Designing a minibinder against a PadR family regulator

The target is a PadR family transcriptional regulator from Candidatus Edwardsbacteria, or possibly one domain of it.

Target sequence: MSPRSSDTERLHAPVGCDCHSRRIPRFVVPSLLLLLKVKPGYGYELMQRIDEMGLFNGPADPAAVYRTLRKLESNKLVQSAWDTQNKGPARRCYRITAAGQKSLKTWRSLIAERKKSLEQLLRMFDEG

Starting binder, 64 residues: QNYAKEDPDAYEFFEFMAFYYKRKKPGISLKEFVLSTINKDPELKKEFPENWEKMLDFIVEENQ

Predicted starting complex, target first:
């Protein structure tokens, strides 16, 4: 009778996998800023447009999107105003600021650096 | 009074949830959906006004 030599249940997911996280992925900020660079929009509309970008696993968490928009406004990267022109309840319309556009350029550089690093890692897999 | 003027941030949050609910139709009531979201993310409640439950009830009624 041989003892069990491995715990087959310990490594069901790869090390470093964030499969248990319910947080919005780290790129929600640049995604919202990109959408607002195209045009101003309402928060509910932005949630739909984020899902349509197809960059995230599963639908965006509406509470997390809301908190991100409020944080962006608190940091003056976006601004908002109540829009009462339409029938129905008043809605907050968001727009990107000059500071937000500058932040987006920094995000672009960070994303490009990450892409290069991931590509190098994948090449090592292919060579090894 | 006017809930949107009393606490615009909390009002917008509940409007966000109502709009998302209409699109996703998660198989529970709007009120249950909002409460379950708040329970999963307790930091949201820290910024709500004391009368947030009345505000939610108003939003639920307006979206029926």
């Amino acid at each position: 009778m041989s003892p069990r030599s491995s715990d087959t249940e310990r490594l069901h997911a790869p090390v470093g996998c964030d499969c248990h996280s319910r947080r919005i992925p780290r790129f929600v900020v640049p995604s919202l800023l990109l959408l607002l660079k195209v045009k101003p929009g309402y928060g509910y509309e932005l949630m739909q447009r984020i899902d349509e970008m197809g960059l995230f696993n599963g639908p965006a968490d509406p509470a997390a999107v809301y908190r991100t928009l409020r944080k962006l406004e608190s940091n003056k990267l976006v601004q908002s105003a109540w829009d009462t022109q339409n029938k129905g309840p008043a809605r907050r319309c968001y727009r990107i600021t000059a500071a937000g556009q500058k932040s987006l350029k920094t995000w672009r550089s960070l994303i490009a650096e990450r892409k290069k690093s991931l590509e190098q890692l994948l090449r090592m897999f292919d060579e090894g | 009074q006017n809930y949107a003027k009393e606490d615009p941030d909390a009002y917008e949050f509940f409007e966000f949830m109502a709009f998302y609910y209409k699109r996703k139709k998660p198989g529970i009531s709007l009120k249950e959906f909002v409460l379950s979201t708040i329970n999963k993310d307790p930091e949201l409640k820290k910024e709500f006004p004391e009368n947030w439950e009345k505000m939610l009830d108003f939003i639920v009624e307006e979206n029926q």

The site on the target includes helical stretches from Gly43 to Glu52 and Pro62 to Arg70, strand residues Trp82, Arg91, Arg92 and Tyr94, and loops around Pro59 and Pro89. All structures and outcomes here are computed, not measured. Each variant is made from the incumbent, the best design so far, and compared with it. The first incumbent is the starting binder, which has no reliably modelled position on the target.

1. Q: What do D9R and E12F, in the binder's second helix, do? A: Predicted affinity falls. Two acidic side chains give way to a basic and an aromatic one, but neither design docks convincingly, so contacts cannot explain the difference. The starting binder stays.

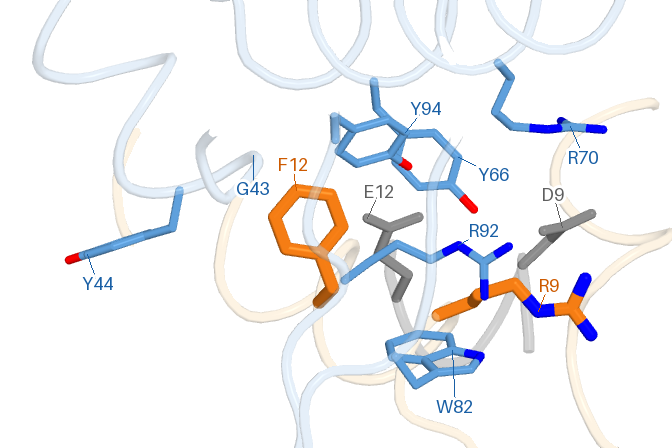
D9R and E12F near target Tyr66, Arg92 and Tyr94, with old side chains gray, new ones orange and target residues blue. The close-ups each come from a single predicted structure, whose polar contacts are dashed; the discussion ignores those that don't recur across predictions.

2. Q: How do F16M and K24H, in the same helix, fare? A: They are predicted to improve binding. A credible complex now appears, with binder Met16 nestled among target Gly43, Met47, Val65 and Tyr66, and binder His24 against target Pro59. Flexible methionine may fit this hollow better than a rigid ring, though neither mutation is tested alone. This variant becomes the incumbent.

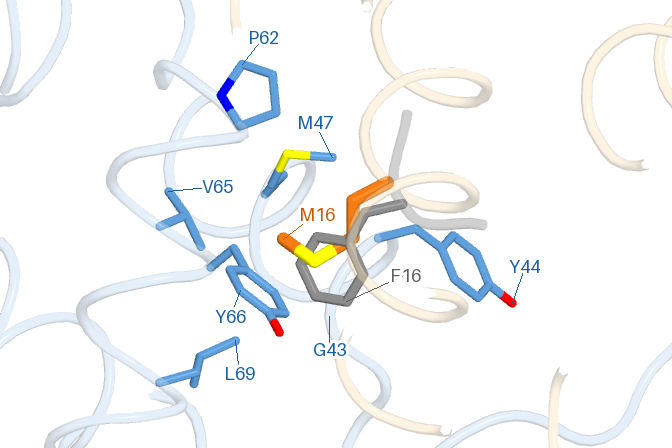
F16M among target Gly43, Met47, Val65 and Tyr66.

3. Q: What follows from E12F with F13W, both in helix 2? A: Predicted affinity drops sharply, and the binder can no longer be placed with confidence. In the incumbent, Glu12 forms a salt bridge with target Arg92 and a hydrogen bond with Tyr94, while binder Phe13 lies against target Ala63 and Tyr66. Phenylalanine cannot make those polar bonds, and tryptophan may be too bulky. Both are discarded.

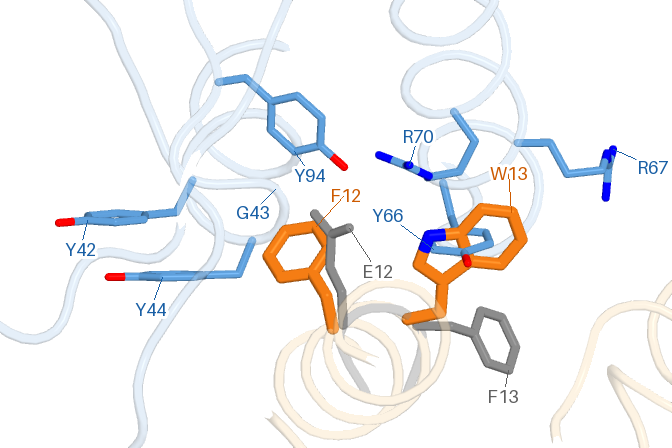
E12F and F13W overlaid on the incumbent's pose, near target Tyr66, Arg70 and Tyr94.

4. Q: And H24Y in helix 2, with E47V in helix 4? A: Predicted affinity is essentially unchanged. Binder Tyr24 keeps histidine's contact with target Pro59 and adds a hydrogen bond to Asp51, while Val47 loses glutamate's faint contact with target Tyr66. The effects may be small or may cancel. The incumbent stands.

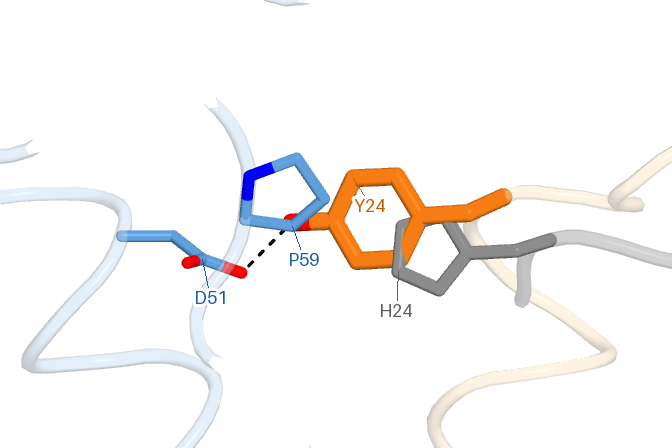
H24Y beside target Asp51 and Pro59.

5. Q: What about the loop mutations D7A and I28V? A: Predicted affinity rises. Neither position holds a lasting contact with the target before or after, and binder Ala4 even loses touch with target Trp82, so the contacts do not explain the gain. Both mutations carry forward.

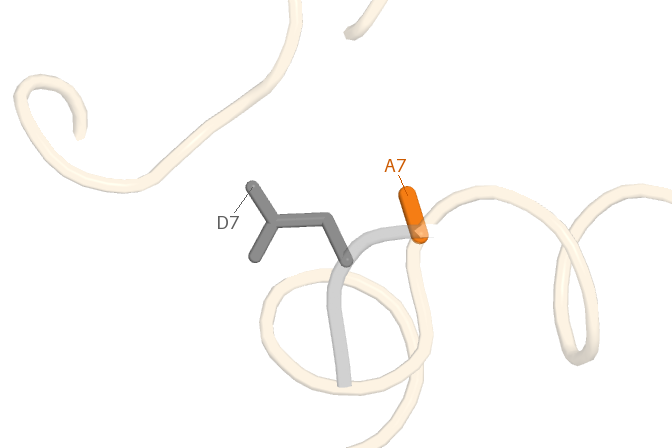
D7A, with no target residue near enough to draw.

6. Q: What happens with F13R and M17L in helix 2? A: The pair is predicted to impair binding severely. Binder Arg13 still meets target Tyr66, but loses phenylalanine's contact with Ala63 and brings positive charge close to target Arg67. Binder Leu17 rests on target Pro62 as methionine does, so repulsion and poorer packing at position 13 are the likelier causes. Binder Asp9 also loses a backbone hydrogen bond with target Tyr66. Neither mutation is kept.

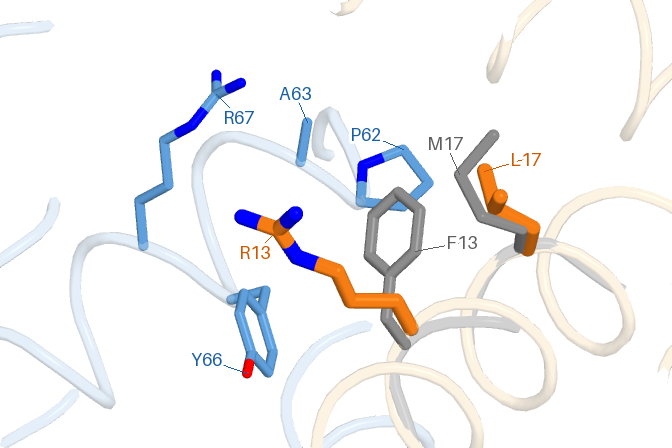
F13R and M17L facing target Pro62, Ala63, Tyr66 and Arg67.

7. Q: How does the design respond to L44I in helix 4 and P49G in a loop? A: Predicted affinity increases. Binder Ile44 covers target Ala63, Tyr66 and Arg67 just as leucine does, and position 49 stays off the interface. Elsewhere, binder Glu15 gains contact with target Tyr44, while binder Asp9 loses its backbone hydrogen bond with target Tyr66. A subtle reseating is possible, but the cause is unclear. This is the new incumbent.

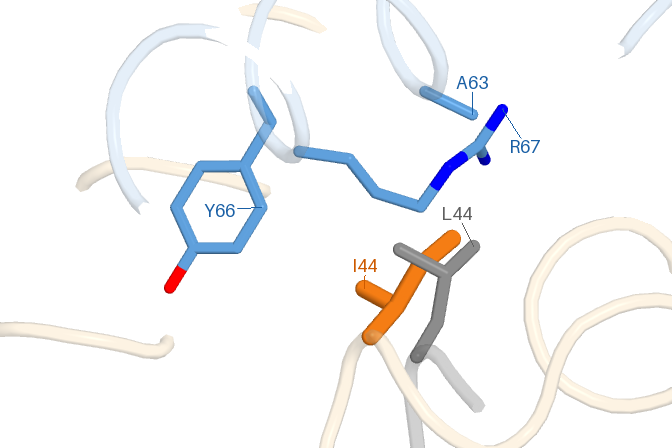
L44I against target Ala63, Tyr66 and Arg67.

8. Q: What is the effect of D9N in helix 2 and S36E in helix 3? A: Predicted affinity holds level. Binder Asp9 touches target Trp82 and forms a salt bridge with Arg92, whereas neutral Asn9 only hydrogen-bonds to that arginine. Position 36 engages nothing on the target in either form. The charge at position 9 seems dispensable, and the incumbent remains.

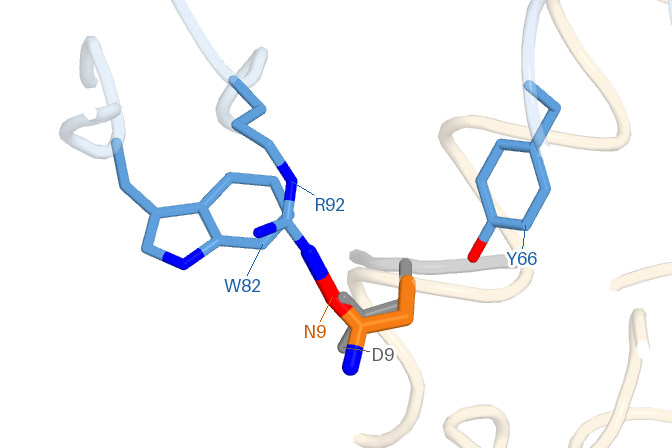
D9N near target Trp82 and Arg92.

9. Q: What comes of P8I, D9S and F19Y, all in helix 2? A: Predicted affinity hardly moves. Binder Ile8 keeps proline's contact with target Trp82 and also reaches Ala90. Binder Ser9 trades aspartate's Trp82 contact and Arg92 salt bridge for a hydrogen bond to the arginine. Binder Tyr19 stays against target Met47 and Gln48, its new hydroxyl able to bond with Asp51. The additions bring no net gain and are set aside.

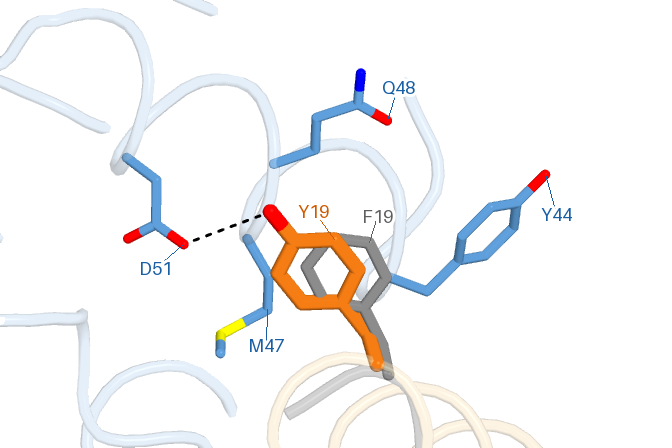
F19Y beside target Met47, Gln48 and Asp51.

10. Q: How do E15L in helix 2 and E61K in helix 5 perform? A: They are expected to reduce affinity. Binder Glu15 lies against target Tyr44 and pairs its charge with Arg91, and leucine keeps neither interaction. Binder Tyr20 also slips off target Met47. Since position 61 is away from the interface, losing Glu15 is the more plausible cause. The incumbent is retained.

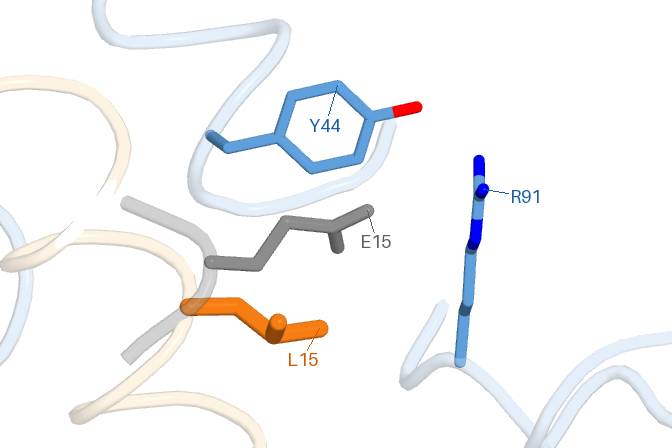
E15L near target Tyr44 and Arg91.

11. Q: Suppose E15L comes with F19A in helix 2 and E47F in helix 4? A: Predicted affinity decreases steeply. Binder Leu15 again loses the target, and binder Tyr20 again leaves target Met47. Binder Ala19 only grazes target Tyr44 and Met47, where phenylalanine covers Met47 and Gln48. Binder Phe47 leans on target Tyr66 and Arg70 but gives up glutamate's salt bridge to Arg70. New bonds from binder Asp9 to those same residues evidently do not compensate. The blame cannot be apportioned, and the variant is dropped.

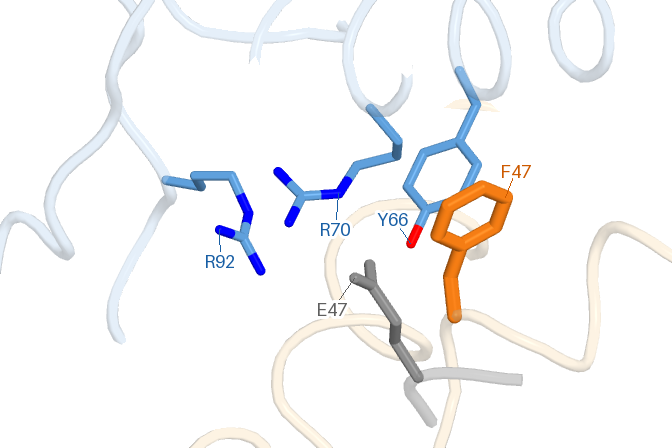
E47F near target Tyr66 and Arg70.

12. Q: What do Y20W and R23K in helix 2 do alongside the loop mutation D41Y? A: Predicted affinity stays about the same. Binder Trp20 covers target Met47, Pro59 and Pro62 like tyrosine. Binder Lys23 forms a salt bridge with target Asp51, which arginine only brushes. Binder Tyr41 gives up aspartate's salt bridge with target Arg67 but lies against it and Ala63, and binder Glu47 gains a hydrogen bond to target Tyr66. These trades may balance, and none is adopted.

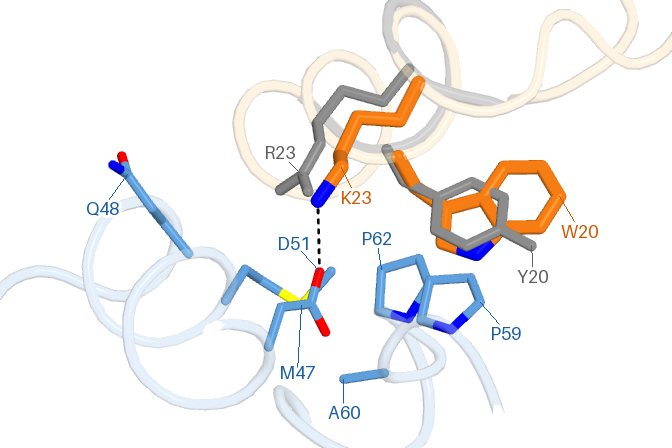
Y20W and R23K near target Met47, Asp51, Pro59 and Pro62.

13. Q: And D9E in helix 2, with F48L in helix 4? A: There is no appreciable change in predicted affinity. Binder Glu9 still touches target Trp82 but misses the Arg92 salt bridge. Binder Leu48 loses phenylalanine's contact with target Tyr66, which gains a hydrogen bond from binder Glu47. Neither lost interaction looks essential. The incumbent stays.

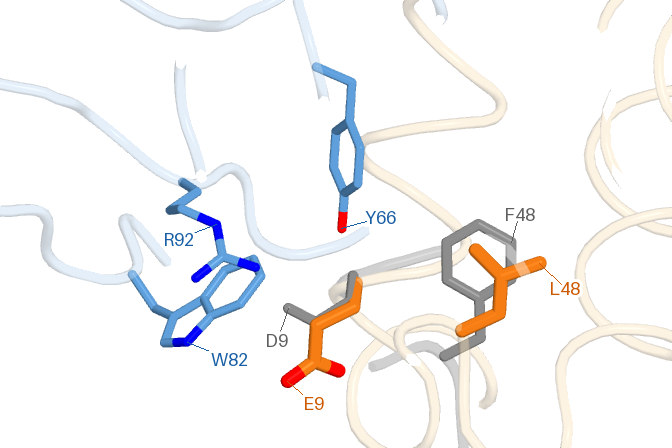
D9E and F48L with target Tyr66, Trp82 and Arg92.

14. Q: What results from P8Q and R23K in helix 2? A: Predicted affinity falls. Binder Gln8 touches target Trp82 as proline does, and Lys23 again pairs with target Asp51. However, binder Met16 loses target Tyr44, and binder Glu47 loses its salt bridge to target Arg70. These distant losses may matter, but the mutated residues' own contacts offer no explanation. Both mutations are rejected.

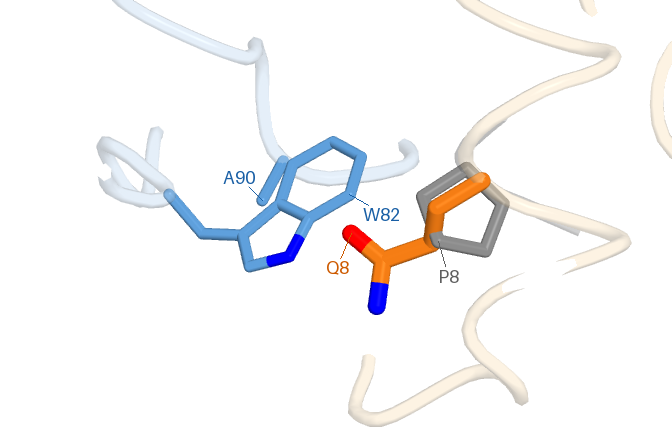
P8Q beside target Trp82 and Ala90.

15. Q: How do Y11H in helix 2 and D41S in a loop compare? A: Predicted affinity is much as before. Binder His11 takes over tyrosine's contact with target Pro89. Binder Ser41 hydrogen-bonds to target Arg67, and binder Glu43 picks up the salt bridge that Asp41 vacates, perhaps offsetting the loss. Binder Glu47 also bonds to target Tyr66. The incumbent is unchanged.

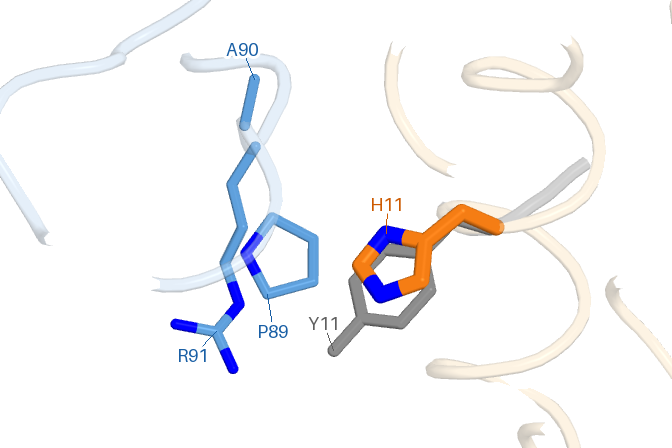
Y11H near target Pro89, Ala90 and Arg91.

16. Q: What happens when D9N and F19A in helix 2 join the loop mutation D41N? A: The combination is expected to enhance affinity. Binder Asn9 and Asn41 replace salt bridges with hydrogen bonds to target Arg92 and Arg67, respectively. Binder Ala19 leaves phenylalanine's place on target Met47 and Gln48 and touches Tyr44, which binder Met16 releases. Binder His24, Glu43 and Glu47 gain polar bonds to target Asp51, Arg67 and Tyr66, respectively. The smaller residue 19 may let the helix settle, but no mutation earns sole credit, and F19A also appears in the much poorer variant 11. All three are kept.

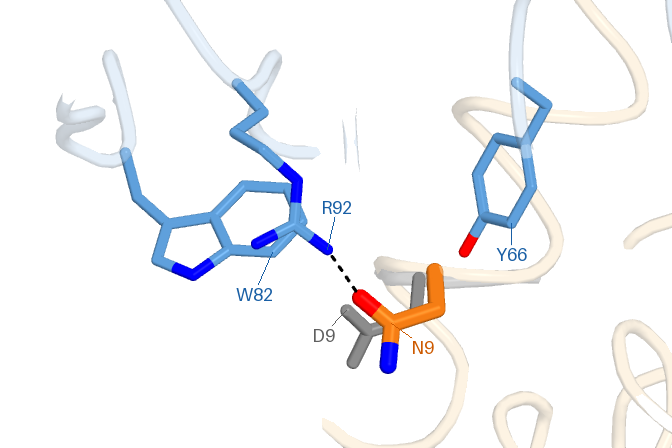
D9N with target Tyr66, Trp82 and Arg92.

Variant 16 is the best overall, with a confidently modelled interface and far higher predicted affinity than the start. It carries D7A, D9N, F16M, F19A, K24H, I28V, D41N, L44I and P49G.

Final sequence: QNYAKEAPNAYEFFEMMAAYYKRHKPGVSLKEFVLSTINKNPEIKKEFGENWEKMLDFIVEENQ

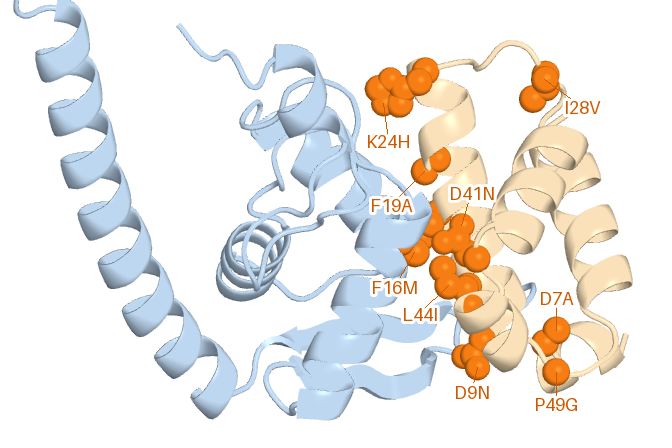
The final complex, with the target pale blue, the binder pale orange and side chains that differ from the start as orange spheres.

The predictions favor a binder whose second helix presents a hydrophobic stripe: Phe13 against target Ala63 and Tyr66, Met16 among target Gly43, Met47, Val65 and Tyr66, and an aromatic residue 20 over target Met47, Pro59 and Pro62. Binder Ile44 extends this cover from helix 4.

They also favor acids facing the target's arginines, chiefly binder Glu12 at Arg92 and Glu15 at Arg91, supported by binder Glu43 at Arg67 and Glu47 at Arg70. Neutral hydrogen-bonding residues suffice at binder positions 9 and 41, position 19 can be small, and binder Arg23 and His24 meet target Asp51.

Although these inferences come from combined mutations, the predictions argue against hydrophobic replacements for binder Glu12 or Glu15, and against extra bulk or positive charge at position 13.